# Antibody replacements against a multi-ubiquitin domain-containing protein

A lone tyrosine is the only aromatic residue at this site on a multi-ubiquitin domain-containing protein from Domibacillus epiphyticus. Around it lie strands and loops mixing hydrophobic and charged side chains. All structures and binding effects here come from computation, not laboratory measurement.

Target sequence: MITLTKNKDLNLTVVNIEEHSKEGKPVPKHNVNYKFRVDKIMVVSETRFLTGRNILIKAGLVPPDNYRLDMKLKGGSTRKIELDEEVDFATPGLERFLTLPLDQTEGTCNGTIA

Starting antibody Fv: VH: EVQLVESGGGLIQPGGSLRLSCAASGFIFVGDWRSWVRQAPGKGLEWVSVITDDGETYYADSVKGRFTISRDNSKNTLYLQMSSLRAEDTAVYYCARNHMSIILYWGQGTMVTVSS VL: DIQMTQSPFTLSASVGDRVTITCRASQSIDEDLNWYQQKPGKAPKLLIYAAILLASGVPSRFSGSESGTDFTLTISSLQPEDFATYYCQQDGSYPHTFGQGTKVEIK

The predicted pose of the binder on its target:
Amino acid sequence: MITLTKNKDLNLTVVNIEEHSKEGKPVPKHNVNYKFRVDKIMVVSETRFLTGRNILIKAGLVPPDNYRLDMKLKGGSTRKIELDEEVDFATPGLERFLTLPLDQTEGTCNGTIA
Amino acid sequence: EVQLVESGGGLIQPGGSLRLSCAASGFIFVGDWRSWVRQAPGKGLEWVSVITDDGETYYADSVKGRFTISRDNSKNTLYLQMSSLRAEDTAVYYCARNHMSIILYWGQGTMVTVSS
Amino acid sequence: DIQMTQSPFTLSASVGDRVTITCRASQSIDEDLNWYQQKPGKAPKLLIYAAILLASGVPSRFSGSESGTDFTLTISSLQPEDFATYYCQQDGSYPHTFGQGTKVEIK
Repeated sequence: MITLTKNKDLNLTVVNIEEHSKEGKPVPKHNVNYKFRVDKIMVVSETRFLTGRNILIKAGLVPPDNYRLDMKLKGGSTRKIELDEEVDFATPGLERFLTLPLDQTEGTCNGTIA
Repeated sequence: EVQLVESGGGLIQPGGSLRLSCAASGFIFVGDWRSWVRQAPGKGLEWVSVITDDGETYYADSVKGRFTISRDNSKNTLYLQMSSLRAEDTAVYYCARNHMSIILYWGQGTMVTVSS
Repeated sequence: DIQMTQSPFTLSASVGDRVTITCRASQSIDEDLNWYQQKPGKAPKLLIYAAILLASGVPSRFSGSESGTDFTLTISSLQPEDFATYYCQQDGSYPHTFGQGTKVEIK
């Protein structure tokens, strides 16, 4: 049983996306783990890309279909992230993520079947 | 629609005790915190207490040690046990349903009057 | 405790006016600020969370902004249904204090 991948994971730098964006530093595109906030929850991604669905799952917001997700960019603008949309953690100016539960009549089993 | 229905308010003498209840509709979700907020007649809103989805509790200084927030998830019901009541506790008490710290839904309120 | 200082306490405005309400935190709270609307005899309703995001179903004439510890609620064109009392609330630090409220009255 070979475990070489596990050793690489233990040595990777963790980059705080929000700190980098506020300091005007680019977020590395390779060989790092990505730390970010979803609401007040600290999350670490071992991959540069996650879907909105997987961001919510990593934050423990399950089922992800019950939540809306927005990203906040440097300068105060926000953008809604769809559940199947991929997010690049190296996006310039990306600071954090914010959520709100969907209306229980809209964001539950009935509203997502298409 | 999410509904919150408070009960248990009324007239009580200073030093007395009272238990408020709040029945909620719908399912319980991750980050489903519950709060009590009060409003004295003609006054603004005052945050009273919150209970998190994992059972941590926090209180305003004005009620700490006298009030206890609790929840029964099997009944989807929130409680506020009030003791050592004072005239300044007179208010409408709103039950609230949160997304974490954000208050999303409010009940209609139940009136608590503390008077001799 | 973080104090939230809201101004003005009361304002009179006409339908169609641009209305601005200010809330100042006594210390940094990031964007952890919510706005609520309360009509007489009714429970409050969430308008804005995280200083700038509109809650579901809130009309686009409402907007929020932040600058340091100063936060603003703006109604771009006041409608008859907007006459109410507005509260800010910080949720960055316990206790989650409210501002004193701003009553918006018809002129």

Numbering is sequential along each chain. Each variant is compared with the working design and succeeds it only if predicted binding improves.

## 1. Heavy-chain 104

What happens on changing heavy-chain leucine 104 to alanine, in CDR-H3?

Prediction: Predicted affinity falls sharply, and no reliable binding arrangement emerges. Leucine rests against target Leu100 and Pro101; alanine is probably too short to cover this hydrophobic patch.

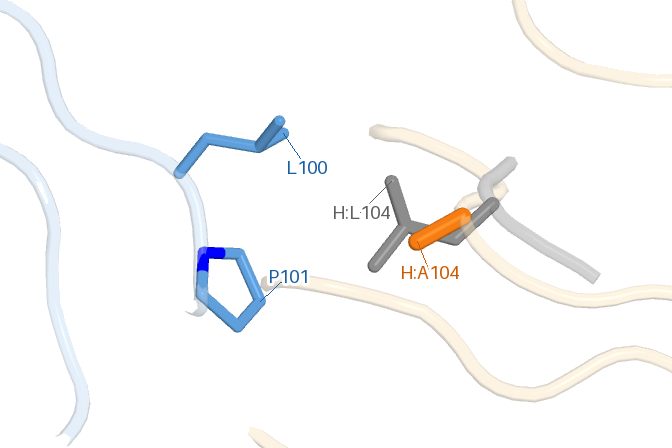
Heavy-chain leucine 104 to alanine beside target Leu100 and Pro101, with the old side chain gray, the new orange and target residues blue. Each close-up shows one of several predicted models, with close polar atoms joined by dashes; the description keeps to bonds found in a majority of the models.

## 2. Light-chain 50 and 52

How does CDR-L2 take light-chain alanine 50 to leucine together with isoleucine 52 to proline?

Prediction: Predicted binding is far weaker, with the complex left uncertain. The alanine lies against target Leu98, the isoleucine against target Gly76 and Thr78. Leucine may crowd the interface, or proline may distort the loop.

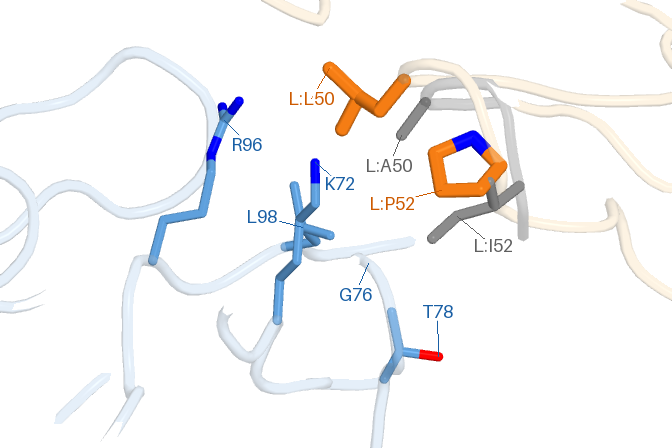
Light-chain alanine 50 to leucine and isoleucine 52 to proline, near target Gly76, Thr78 and Leu98.

## 3. Heavy-chain 30

What follows from changing heavy-chain valine 30 to alanine, in CDR-H1?

Prediction: Predicted binding is improved, and this becomes the working design. Valine contacts target Leu61 and hydrogen-bonds through its backbone to target Tyr67; alanine only grazes them. Elsewhere, light-chain Glu31 and Glu66 gain salt bridges to target Arg37 and Lys72, respectively, so the benefit may be indirect.

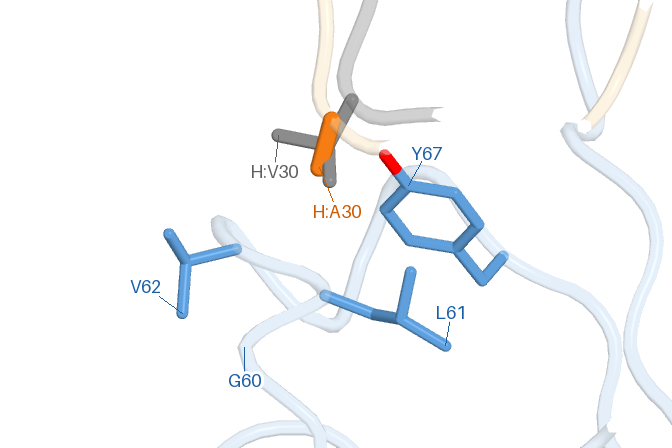
Heavy-chain valine 30 to alanine near target Gly60, Leu61, Val62 and Tyr67.

## 4. Heavy-chain 99

What does heavy-chain histidine 99 to serine do in CDR-H3?

Prediction: Predicted affinity falls steeply, and the antibody cannot be placed reliably. Histidine hydrogen-bonds to target Asp39 and Thr99 while nestling against target Tyr67 and Pro101. Serine is polar too, but likely lacks the ring's reach and surface.

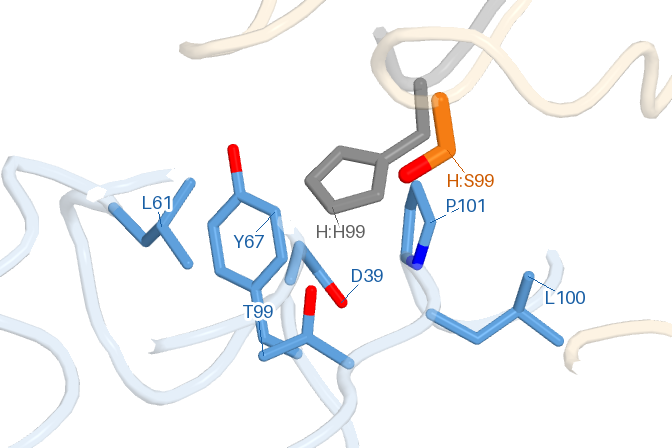
Heavy-chain histidine 99 to serine among target Asp39, Tyr67, Thr99 and Pro101.

## 5. Heavy-chain 104

What about heavy-chain leucine 104 to glutamate?

Prediction: Predicted binding is greatly reduced, without a dependable complex. Glutamate restores the length alanine lacks, but would bring charge against target Leu100 and Pro101. Together, these variants suggest a need for nonpolar bulk.

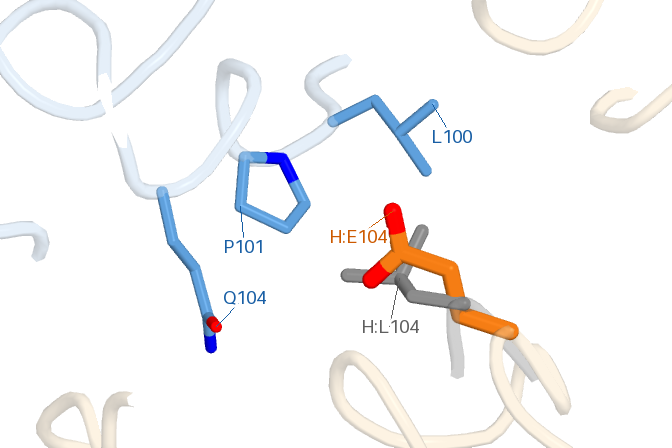
Heavy-chain leucine 104 to glutamate near target Leu100, Pro101 and Gln104.

## 6. Heavy-chain 99 and light-chain 91

What results from heavy-chain histidine 99 to methionine plus light-chain aspartate 91 to tyrosine, in CDR-L3?

Prediction: Predicted binding is much weaker, and the arrangement is unresolved. Methionine cannot reproduce histidine's hydrogen bonds to target Asp39 and Thr99. Tyrosine might also disturb the aspartate's backbone hydrogen bond to target Lys40; either replacement could be responsible.

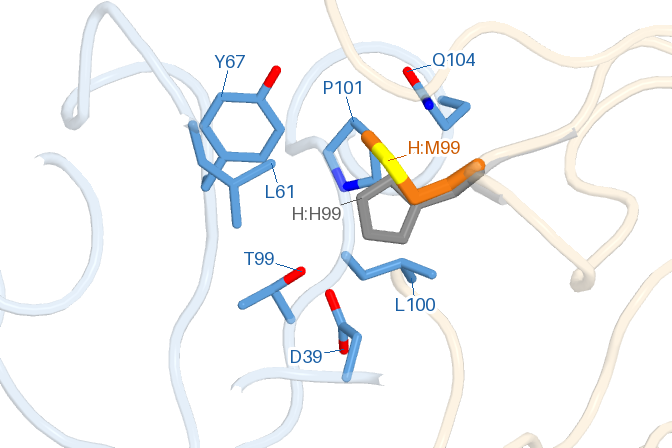
Heavy-chain histidine 99 to methionine, overlaid on the earlier design's pose, near target Asp39, Tyr67 and Thr99.

## 7. Light-chain 53

How does light-chain leucine 53 to arginine fare in CDR-L2?

Prediction: Predicted affinity falls a long way. Leucine touches target Asp70, Thr78 and Leu98. Arginine forms a salt bridge with Asp70 but leaves Thr78 and approaches the positive target Arg68, which loses its hydrogen bond to the light-chain Leu54 backbone. Repulsion and lost packing plausibly outweigh the new bridge.

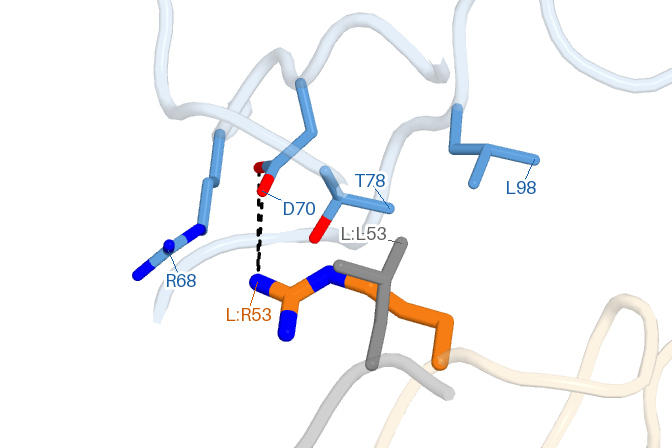
Light-chain leucine 53 to arginine among target Arg68, Asp70, Thr78 and Leu98.

## 8. Light-chain 30

What is the effect of light-chain aspartate 30 to tryptophan, in CDR-L1?

Prediction: Predicted binding is reduced. Aspartate only skirts target Lys22 and Arg37, whereas tryptophan presses against both and target Glu18. Despite the added contact, this charged surface seems to prefer a small acid to a large ring.

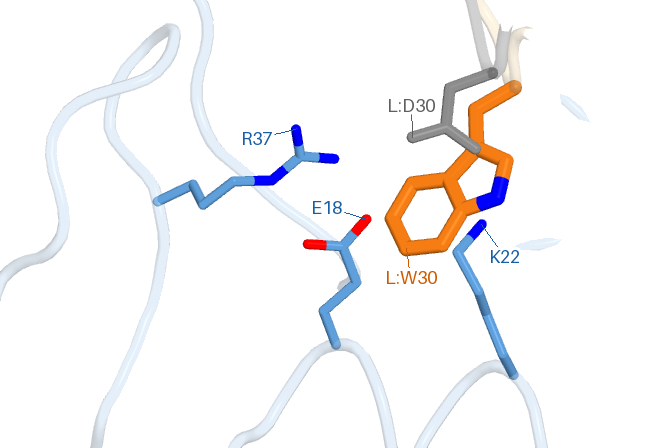
Light-chain aspartate 30 to tryptophan near target Glu18, Lys22 and Arg37.

## 9. Light-chain 54

What comes of light-chain leucine 54 to aspartate, in CDR-L2?

Prediction: Predicted binding is essentially unchanged, so leucine stays. Both residues hydrogen-bond to target Arg68 through the backbone, which probably explains why the side chain matters little.

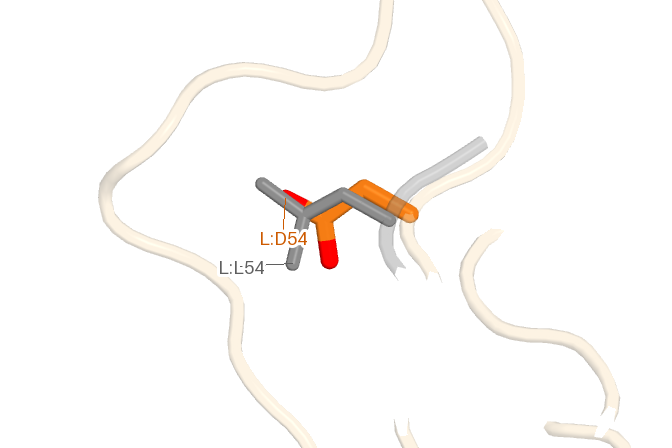
Light-chain leucine 54 to aspartate, with no target residue close enough to draw.

## 10. Heavy-chain 101 and light-chain 56

What happens with heavy-chain serine 101 to alanine, in CDR-H3, and light-chain serine 56 to threonine, in CDR-L2?

Prediction: Predicted affinity holds about level, and both serines stay. Alanine gives up a hydrogen bond to target Lys40, while light-chain Asp91 gains a salt bridge to that lysine, perhaps compensating. Light-chain position 56 brushes target Arg68 either way.

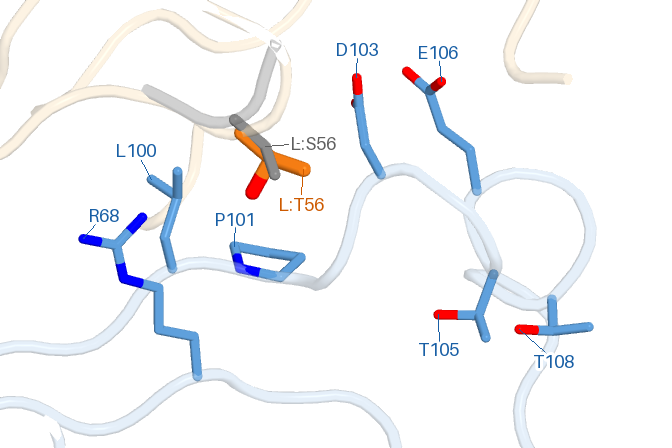
Light-chain serine 56 to threonine near target Arg68, Leu100 and Glu106.

## 11. Heavy-chain 31

How does CDR-H1 respond to heavy-chain glycine 31 to tyrosine?

Prediction: Predicted affinity rises, and tyrosine joins the working design. Glycine makes no lasting contact. Tyrosine lies against target Ile41, Gly60 and Leu61 and hydrogen-bonds to the target Ala59 backbone, apparently covering unused hydrophobic surface while satisfying a polar group.

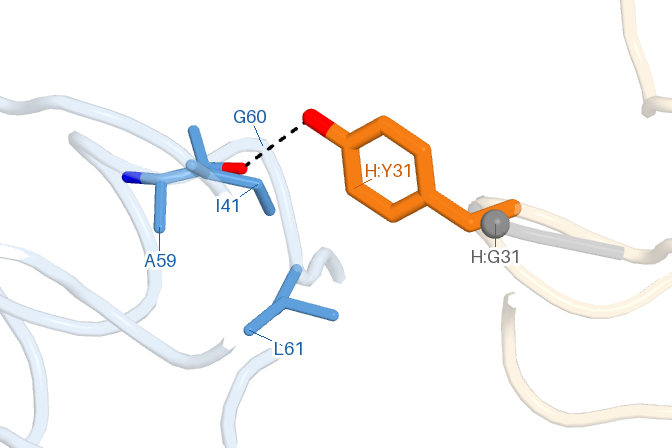
Heavy-chain glycine 31 to tyrosine beside target Ile41, Ala59, Gly60 and Leu61.

## 12. Light-chain 50 and 92

What follows from light-chain alanine 50 to glutamate with glycine 92 to serine, in CDR-L3?

Prediction: Predicted binding is far weaker, with no trustworthy placement. Glutamate would put bulk and charge against target Leu98, while the glycine merely grazes target Lys40. Position 50 may need to stay small, but neither variant there tests it alone.

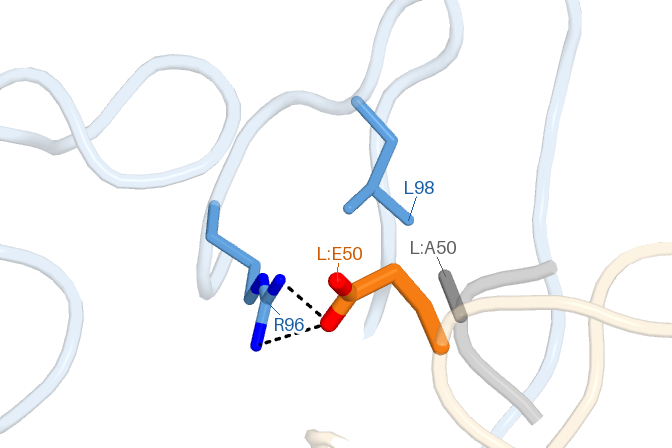
Light-chain alanine 50 to glutamate near target Arg96 and Leu98.

## 13. Heavy-chain 31

What does heavy-chain tyrosine 31 to histidine do?

Prediction: Predicted affinity falls. Histidine keeps the hydrogen bond to target Ala59 and the contacts with target Ile41 and Leu61, but loses target Gly60. The smaller, more polar ring probably covers the patch less well.

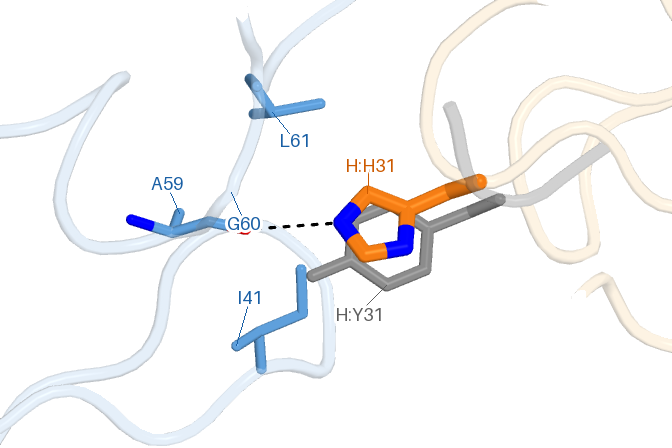
Heavy-chain tyrosine 31 to histidine beside target Ile41, Ala59, Gly60 and Leu61.

## 14. Heavy-chain 30 and 32

What about heavy-chain alanine 30 to valine with aspartate 32 to glutamate, both in CDR-H1?

Prediction: Predicted binding is about the same, so neither is kept. In the working design, alanine now contacts target Leu61 and makes a backbone hydrogen bond to target Tyr67; valine sits more loosely. Neither acid engages the target steadily. Alanine's earlier advantage may depend on its neighbors.

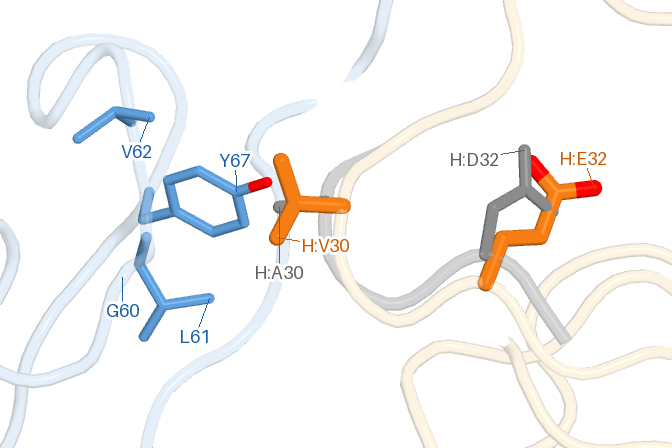
Heavy-chain alanine 30 to valine and aspartate 32 to glutamate, near target Gly60, Leu61, Val62 and Tyr67.

## 15. Heavy-chain 31 and light-chain 53

How does heavy-chain tyrosine 31 to asparagine fare alongside light-chain leucine 53 to isoleucine?

Prediction: Predicted binding is weaker. Asparagine scarcely reaches target Ile41 and Leu61 and lacks the hydrogen bond to target Ala59. Isoleucine keeps target Thr78 and Leu98 but loses Asp70. The antibody also shifts, bringing light-chain Glu31 near the like-charged target Glu18. Either replacement may contribute.

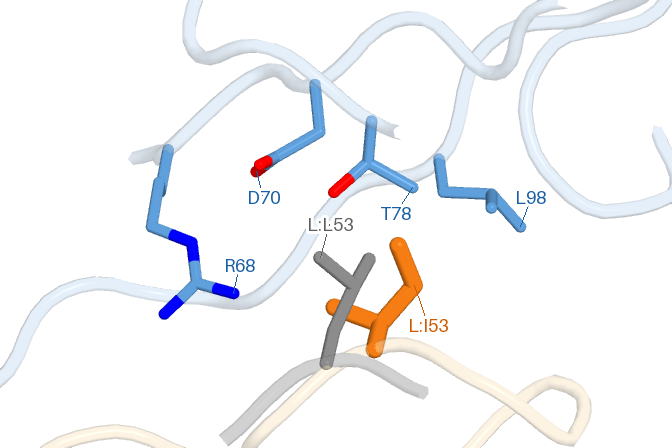
Light-chain leucine 53 to isoleucine near target Arg68, Asp70, Thr78 and Leu98.

## 16. Heavy-chain 53 and light-chain 53

What results from heavy-chain aspartate 53 to histidine, in CDR-H2, with light-chain leucine 53 to methionine?

Prediction: Predicted affinity rises greatly, and both enter the working design. Methionine retains leucine's contacts with target Asp70, Thr78 and Leu98; heavy-chain position 53 makes no steady contact before or after. Elsewhere, heavy-chain Phe27 and Phe29 settle against target Asn66 and Pro101, respectively, and light-chain Asp32 gains a salt bridge to target Lys40. The replaced residues' own contacts do not explain the gain, and neither can be credited alone.

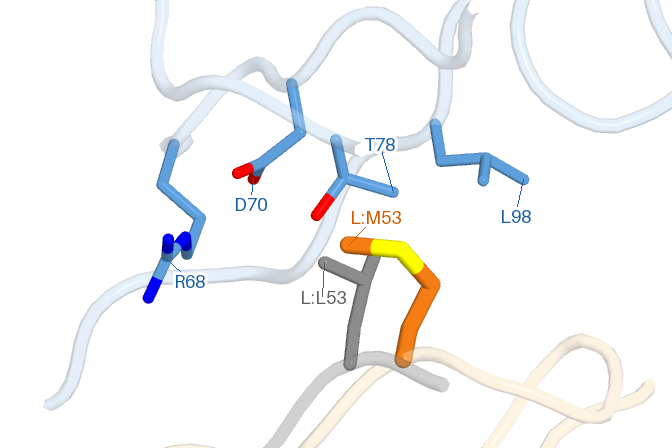
Light-chain leucine 53 to methionine among target Arg68, Asp70, Thr78 and Leu98.

## What the target wants

The best design carries heavy-chain Ala30, Tyr31 and His53 and light-chain Met53. Its interface is modelled with confidence, and its predicted binding is far stronger than at the start.

Final sequence: VH: EVQLVESGGGLIQPGGSLRLSCAASGFIFAYDWRSWVRQAPGKGLEWVSVITHDGETYYADSVKGRFTISRDNSKNTLYLQMSSLRAEDTAVYYCARNHMSIILYWGQGTMVTVSS VL: DIQMTQSPFTLSASVGDRVTITCRASQSIDEDLNWYQQKPGKAPKLLIYAAIMLASGVPSRFSGSESGTDFTLTISSLQPEDFATYYCQQDGSYPHTFGQGTKVEIK

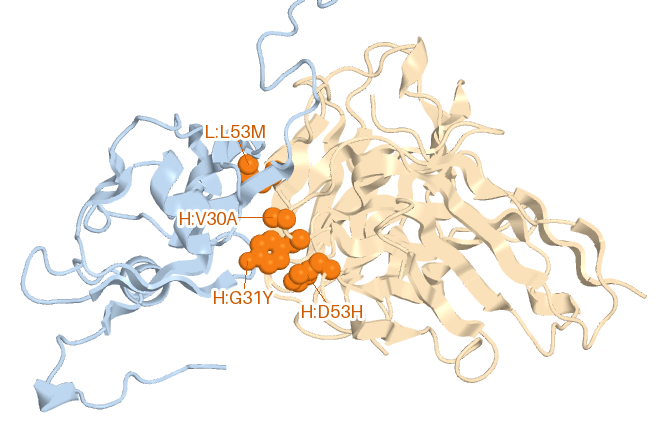
The final complex, with the target pale blue, the antibody pale orange and side chains differing from the start as orange spheres.

In the heavy chain, the predictions favor nonpolar bulk at 104 against target Leu100 and Pro101, and histidine at 99, whose ring combines packing with hydrogen bonds to target Asp39 and Thr99. At 31 they favor tyrosine across target Ile41, Gly60 and Leu61, with alanine a suitable neighbor at 30.

In the light chain, they favor an uncharged side chain at 53, methionine in the best design, and, more tentatively, a small one at 50, both against target Leu98. Light-chain Asp30, Glu31 and Asp32 complement target Arg37, Lys40, Lys72 and Arg96.

The predictions argue against shrinking heavy-chain 31, 99 or 104, charging heavy-chain 104, placing a large ring at light-chain 30, or bringing positive charge to light-chain 53 beside target Arg68.